Designing a minibinder against FliL

A protein surface that mixes greasy side chains with charged ones poses a chemical problem: a binder has to cover the hydrophobic patches without stranding polar groups away from water. This site on FliL, a bacterial flagellar protein, is such a surface. It is mostly helical, with leucine, valine and isoleucine lying among histidines, glutamates and arginines.

Target sequence: MQIACLILFSAGLFATPLKAGEDGSSGSVLYYEISPSLVANLAKGGKYIRCDVQLMTKDEDFLEQMRLHGPAIRHELLLLLSEQDGKVIKTSQGKEQLRKQALESVSRVMKKIAGSDSVQALYFTTYYVK

Starting binder, 67 residues: GKRIISKYPEKDKDSYINGIELDLDKNELTLYRVKDKDDEEVEKLAELYLDYLRENKFPDVELKIIQ

Computed backbone of the complex, before any changes:
């Protein structure tokens, strides 16, 4: 363990064995929750999608950049969602492709506006297509 | 009706923009700025996002900043 930084957190806040501190100092897993839910009308194949999204990074400075630029991230994702075919994104394969596209879109906008694309993953924590 | 709107409730004081609206009928990008932020930093961010949109499907979009 590089520094006692992980020790500074009280055990009560990180009582789970899933605490990523065992990955080392530069590999701590951090999440930015996009809130509230994203809701977008669909281009075709349905009415709308509603989803909740979490972004993962291992970079504390990048986490703060995501907080700073939350509105831009939300807007980029809403643009992407509004272009989708509901029949496609209802399928497991379509959902996975959308997740990859969303991650790429967040990376692109953050590289442009913040100079960094250190987002490692994007997860749908809820996902509803009507 | 071709407007994409993102509102971001104030959660952290660090945000420079708390709303973004893209009106596809008017080709107009509206950024709703946070009042207490430095004008120069708001303008730099706005130009970066405008450039991003112009490079990524919306070459004719024009910028408007609202307080």
């Amino acid at each position: 363990m590089q520094i006692a930084c992980l020790i500074l957190f009280s055990a009560g806040l990180f009582a789970t064995p899933l605490k990523a501190g065992e990955d080392g100092s530069s590999g701590s897993v951090l999440y930015y929750e996009i809130s509230p839910s994203l809701v977008a009308n669909l281009a075709k194949g349905g009415k709308y999608i509603r989803c909740d999204v979490q972004l993962m990074t291992k970079d504390e400075d990048f986490l703060e950049q995501m907080r700073l630029h939350g509105p831009a991230i939300r807007h980029e994702l809403l643009l992407l969602l509004s272009e989708q075919d509901g029949k496609v994104i209802k399928t497991s394969q379509g959902k996975e492709q959308l997740r990859k596209q969303a991650l790429e879109s967040v990376s692109r906008v953050m590289k442009k506006i913040a100079g960094s694309d250190s987002v490692q993953a994007l997860y749908f924590t809820t996902y509803y297509v009507k | 009706g071709k407007r994409i709107i993102s509102k971001y409730p104030e959660k952290d004081k660090d945000s420079y923009i708390n709303g973004i609206e893209l009106d596809l009928d008017k080709n107009e990008l509206t950024l709703y700025r946070v009042k207490d932020k430095d004008d120069e930093e708001v303008e730099k961010l706005a130009e970066l996002y405008l450039d991003y949109l112009r490079e990524n499907k919306f070459p004719d979009v024009e910028l408007k900043i609202i307080q």

All structures and binding outcomes here are computed, not measured.

In the starting model, the binder's first two strands lie against the target's helical stretch from G70 to L79, and the loop between them reaches target R67 and L68. The binder's first helix presents L45, L48, Y49 and Y52 to a patch that includes target A72, E76, V109 and I113. Each trial alters the best design so far, called the parent, and is compared with it.

1. L to F at position 45. Against the target, this variant is predicted to perform better than the parent. The leucine, on the binder's helix, rests against target H69 and I113, while phenylalanine keeps H69 and trades I113 for A72. A broad, flat ring may fit better beside the histidine and the small alanine. F45 is carried forward.

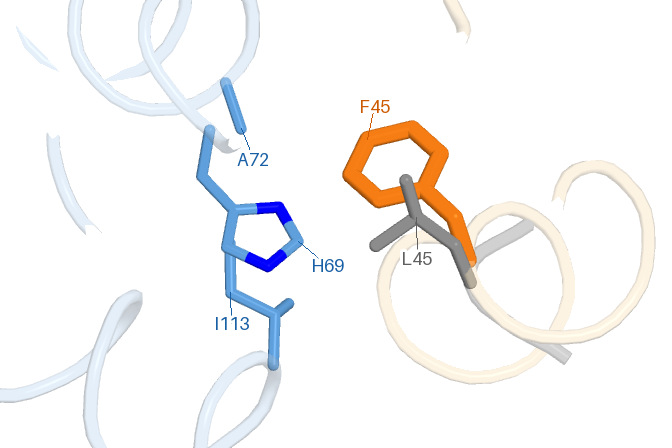
L to F at position 45 near target H69, A72 and I113, with the old side chain gray, the new one orange and target residues blue. Dashes in these pictures mark polar contacts in a single prediction; a bond that most other predictions lack is treated as absent in the text.

2. Y to M at position 49. This substitution is classed as strongly reducing predicted affinity. The helix tyrosine lies against target A72 and V109 and hydrogen bonds to H75. With methionine, the binder cannot be placed reliably on the target. A flexible chain with neither ring nor hydroxyl probably cannot supply that mix of packing and polar bonding.

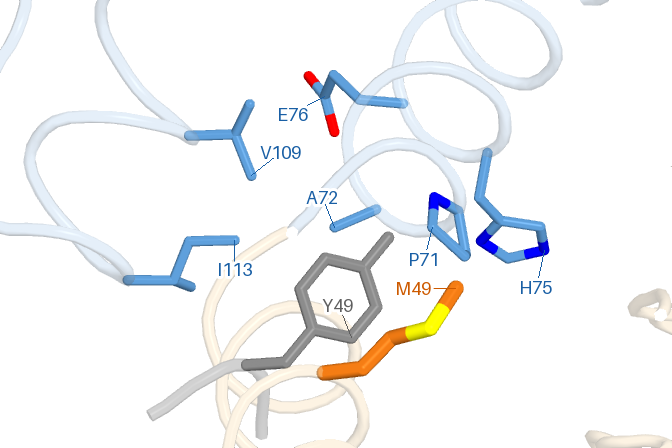
Y to M at position 49, with target A72, H75, E76 and V109.

3. Y to V at position 49 and Y to W at position 52. Predicted recognition of the target is far poorer. In the parent, Y52 sits a helical turn from Y49, hydrogen bonding to target E76 and touching R108, V109 and K112. The variant has no dependable bound structure. Losing Y49 could be enough to explain this, so the pair says little about tryptophan itself.

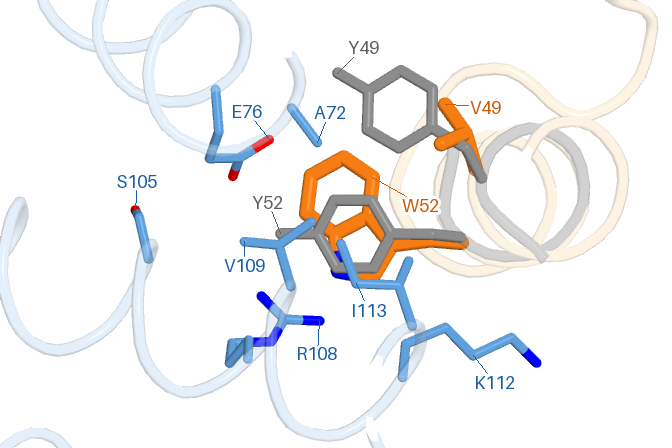
Y to V at position 49 and Y to W at position 52, overlaid on the parent's pose near target A72, E76, V109 and K112.

4. Y to V at position 49 and Y to D at position 52. The pair is flagged for a large predicted loss of affinity. Both rings disappear from the helix face, and again no convincing complex emerges. Aspartate would also put a negative charge near target E76, though its effect cannot be separated from the valine's.

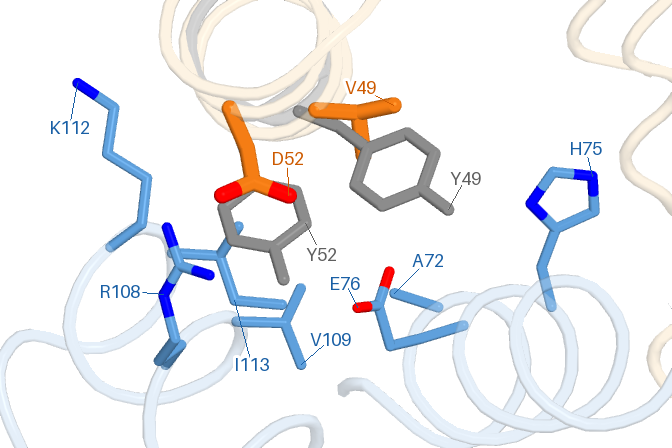
Y to V at position 49 and Y to D at position 52, overlaid on the parent's pose near target H75, E76, R108 and V109.

5. I to F at position 4. The variant is expected to perform on par with the parent. On the binder's first strand, either residue makes a backbone hydrogen bond to target H75, while packing moves from H75, L78 and L79 to L79 and S82. New contacts appear elsewhere, including a hydrogen bond from binder D12 to target Y32, but bring no clear benefit. I4 stays.

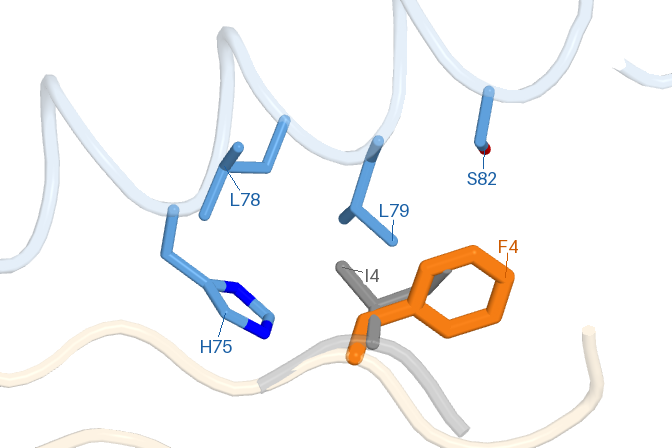
I to F at position 4, with target H75, L78, L79 and S82.

6. I to M at position 20. The substitution ranks as sharply lowering computed affinity. Both side chains reach from the second strand to target P71, A72 and H75, but in the variant binder I4 and S6 lose their hold on H75, including the backbone hydrogen bond. The stiffer, branched isoleucine may help keep the neighboring strand seated.

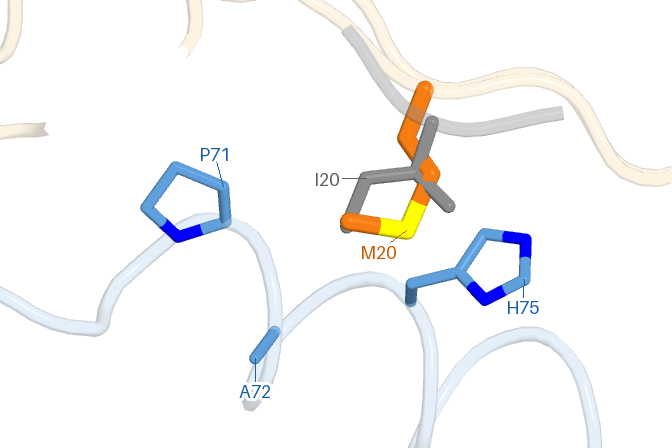
I to M at position 20, with target P71, A72 and H75.

7. L to Y at position 48. Modelled recognition of the target is poorer. This helix position touches target I113 with either residue, and binder S6 even gains a hydrogen bond to the backbone of target P71. The contacts do not explain the decline, although a purely hydrophobic partner offers little to a tyrosine hydroxyl. L48 stays.

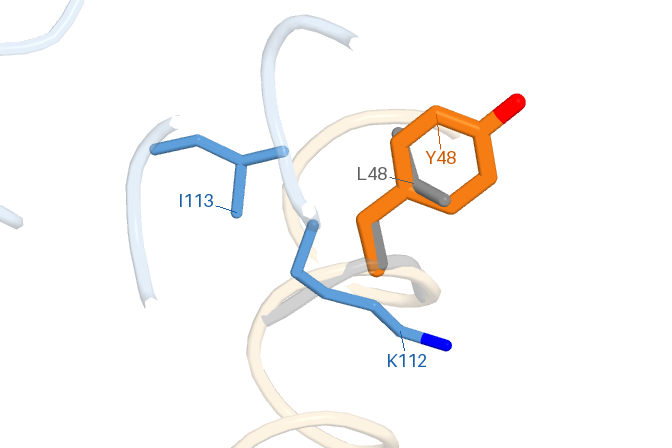
L to Y at position 48, with target K112 and I113.

8. Y to W at position 52. This one is flagged for a predicted gain in affinity. Tryptophan preserves the tyrosine's hydrogen bond to target E76 and its packing against E76, R108, V109 and K112. Binder Y49 now also touches and hydrogen bonds to E76, while binder I4 and L22 give up some packing. The larger ring plausibly covers this patch better while still offering a hydrogen bond donor. W52 joins F45 in the parent.

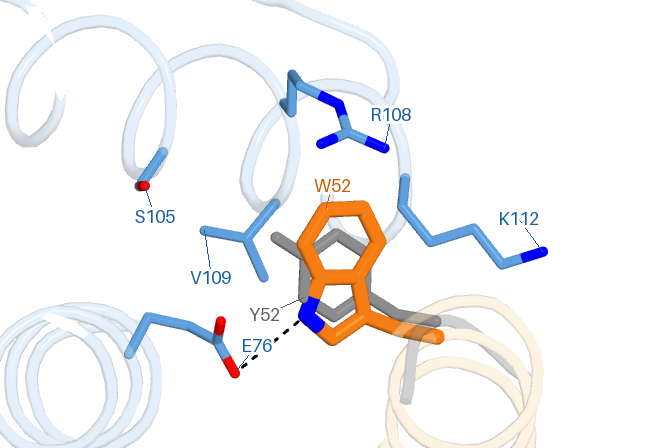
Y to W at position 52, with target E76, R108, V109 and K112.

9. I to A at position 4 and Y to R at position 16. The variant is predicted to perform far worse than the parent. Alanine keeps none of I4's steady contacts with target H75, L78 and L79, and the loop arginine only grazes target L68, where Y16 rested. Binder S6 and L22 also come away from H75. Lost hydrophobic cover is a likely cause, but neither substitution is tested alone.

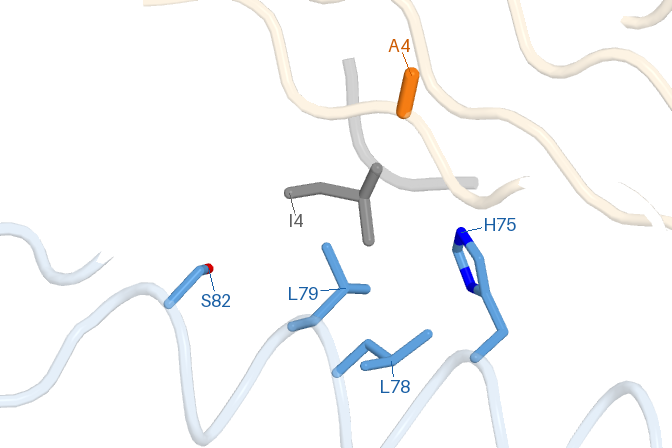
I to A at position 4, with target H75, L78, L79 and S82.

10. I to Y at position 4 and I to M at position 20. The pair is classed as greatly weakening predicted binding. The parent's strand isoleucines cover target P71, A72, H75, L78 and L79, whereas the variant finds no reliable placement. Methionine at position 20 was already damaging alone, so the tyrosine's share is unknown.

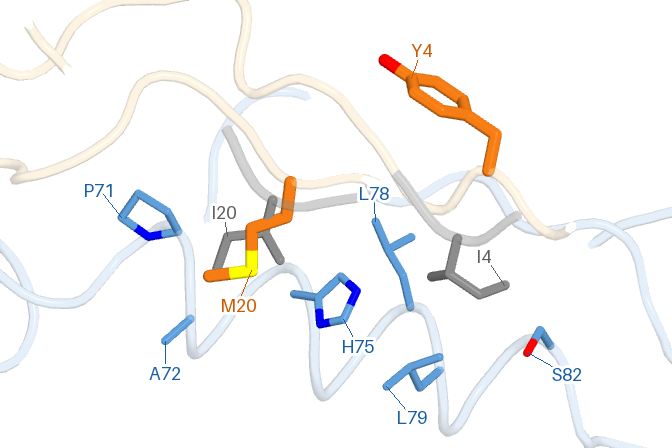
I to Y at position 4 and I to M at position 20, with target P71, H75, L78 and L79.

11. Y to S at position 49. Computed recognition of the target is much poorer. In this parent, Y49 nestles against target A72, E76 and V109 and hydrogen bonds to H75 and E76. With serine, the binding arrangement becomes uncertain. A hydroxyl alone seems insufficient without the ring that fills the space and carries it to its partners.

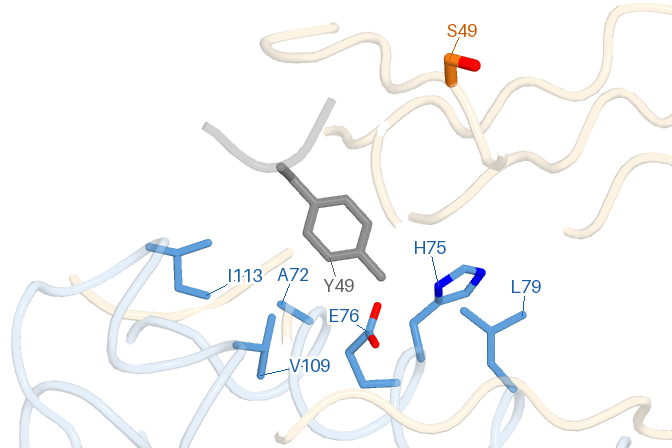
Y to S at position 49, overlaid on the parent's pose near target A72, H75, E76 and V109.

12. D to I at position 14 and L to S at position 22. The prediction flags a gain in affinity. In the binder's loop, D14 sat near the similarly charged target E64, while isoleucine removes that charge and settles against target R67 and L68. On the second strand, serine replaces leucine's packing against target H75 with a hydrogen bond. Binder I17 picks up target P71, and binder I4 swaps its backbone bond to H75 for packing. Either substitution could account for the gain, and both are carried forward.

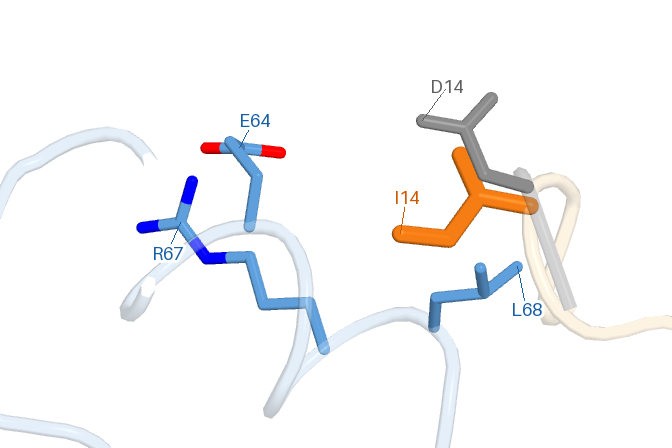
D to I at position 14, with target E64, R67 and L68.

13. E to S at position 10 and E to K at position 41. The variant is predicted to perform about as well as the parent. Neither the loop position nor the helix position holds a lasting target contact, before or after. Elsewhere, binder S6 gains a hydrogen bond to the target backbone while binder S15 loses one, and such shifts may cancel. The parent is kept.

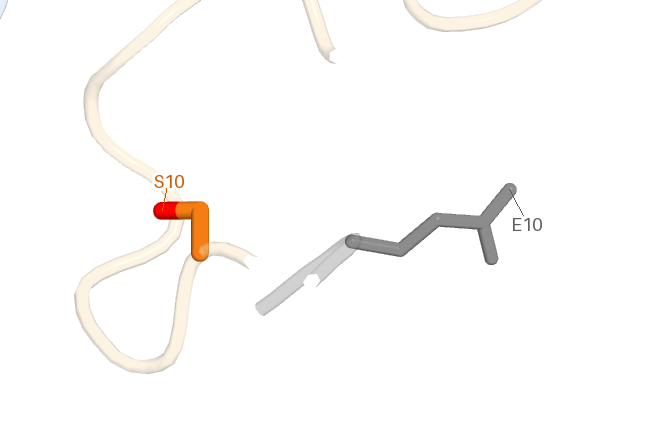
E to S at position 10, with the parent overlaid on the new pose and no target residue close enough to draw.

14. F to L at position 45. This substitution is classed as severely reducing modelled affinity. Phenylalanine lay against target H69 and A72, but the restored leucine finds no stable partner and the binder shifts on the target. Together with the first trial, this suggests that the ring helps seat the helix.

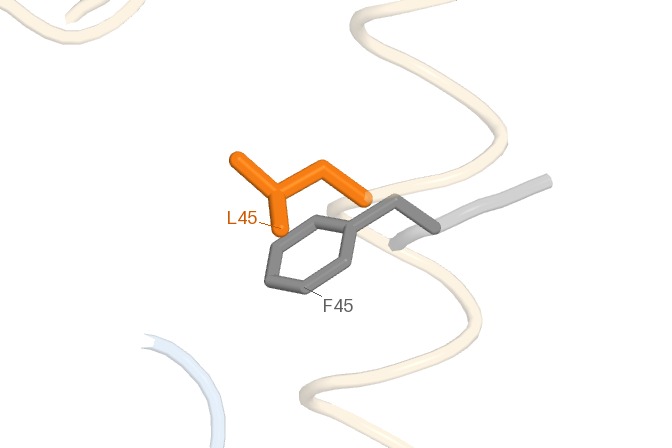
F to L at position 45, with the parent overlaid on the new pose and no target residue close enough to draw.

15. I to D at position 14 and Y to M at position 49. Recognition of the target is expected to be far poorer. Aspartate gives up the packing against target R67 and L68 and returns a negative charge to the vicinity of E64. Methionine only brushes target A72, H75 and E76, without the tyrosine's hydrogen bonds. Both changes look unfavorable, but this trial cannot divide the loss between them.

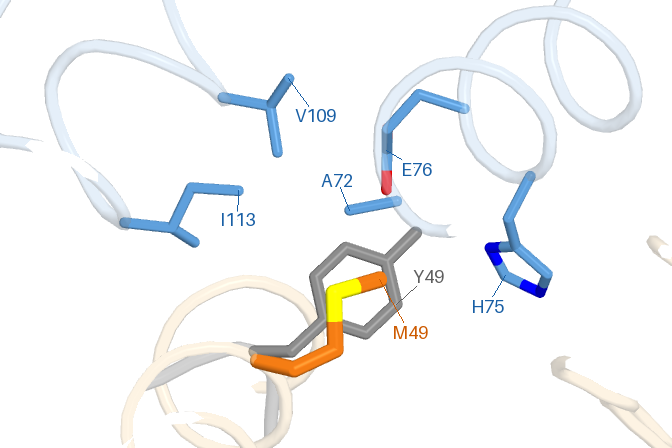
Y to M at position 49, with target A72, H75, E76, V109 and I113.

16. Y to M at position 49, this time alone. It is flagged for a large drop in predicted affinity. Methionine still meets target A72 and H75, but loses the packing against E76 and V109 and the hydrogen bonds to H75 and E76. This substitution is thus harmful even with binder I14 in place, and partial hydrophobic contact appears to be a poor replacement for tyrosine.

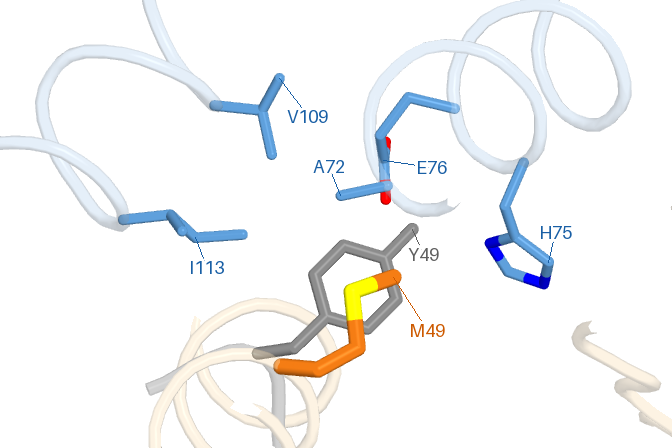
Y to M at position 49, beside target A72, H75, E76 and V109.

17. L to Y at position 29. The variant is computed to perform much worse than the parent. L29, on the third strand, makes only glancing contact with target H75, yet the tyrosine variant yields no trustworthy complex. That faint contact does not explain the loss, though a bulkier ring might crowd the binder's own packing.

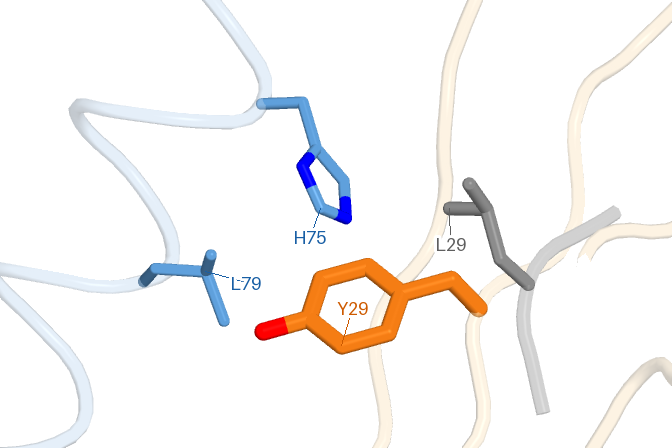
L to Y at position 29, overlaid on the parent's pose near target H75 and L79.

18. E to K at position 41. The substitution ranks as strongly reducing predicted affinity. E41 on the binder's helix has no persistent target contact, but with lysine there the binder has no well-defined position on the target. The contacts offer no explanation, and the same charge reversal was tolerated alongside serine at position 10, so it makes a weak basis for a rule.

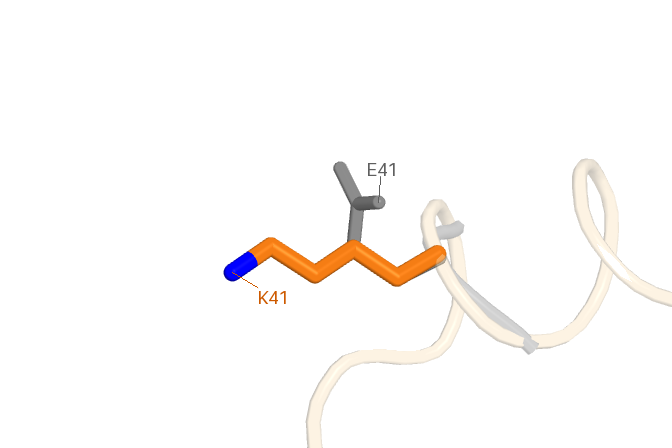
E to K at position 41, overlaid on the parent's pose with no target residue close enough to draw.

The best design overall comes from trial 12 and carries D to I at position 14, L to S at position 22, L to F at position 45 and Y to W at position 52. It is predicted to bind far better than the starting design, and its interface is modelled with confidence.

Final sequence: GKRIISKYPEKDKISYINGIESDLDKNELTLYRVKDKDDEEVEKFAELYLDWLRENKFPDVELKIIQ

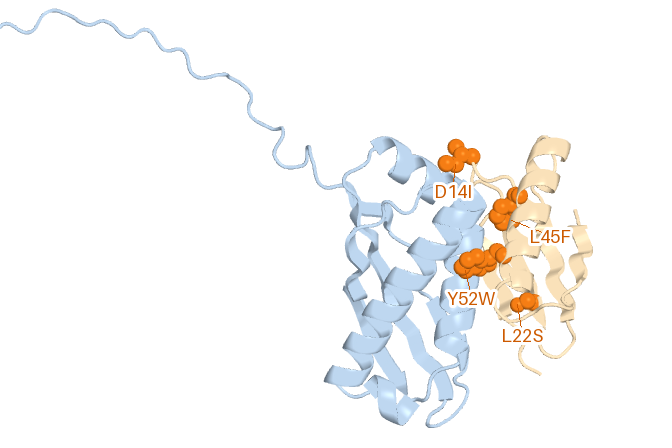
The whole final complex, with the target pale blue, the binder pale orange and side chains that differ from the start shown as orange spheres.

For this site, the predictions favor an aromatic face on the binder's helix. Position 49 does best as tyrosine, which combines packing against target A72 and V109 with hydrogen bonds to H75 and E76. Phenylalanine is preferred at position 45, beside target H69 and A72, and tryptophan at position 52, where it bonds to target E76 and covers R108, V109 and K112. Leucine at position 48 suits target I113 better than tyrosine does. Binder E55 and K57 form salt bridges with target K112 and E83, respectively, though no trial tests their value.

On the strands and loop, the predictions favor isoleucine at position 20, against target P71 and H75, and accept isoleucine or phenylalanine at position 4. They also favor, as a pair, a hydrophobic residue at position 14 against target R67 and L68 and a small hydrogen bonding residue at position 22 beside target H75. They argue against replacing Y49 with a small or flexible side chain, and against leucine at position 45, methionine at position 20 and tyrosine at position 29. A negative charge near target E64 is probably best avoided too.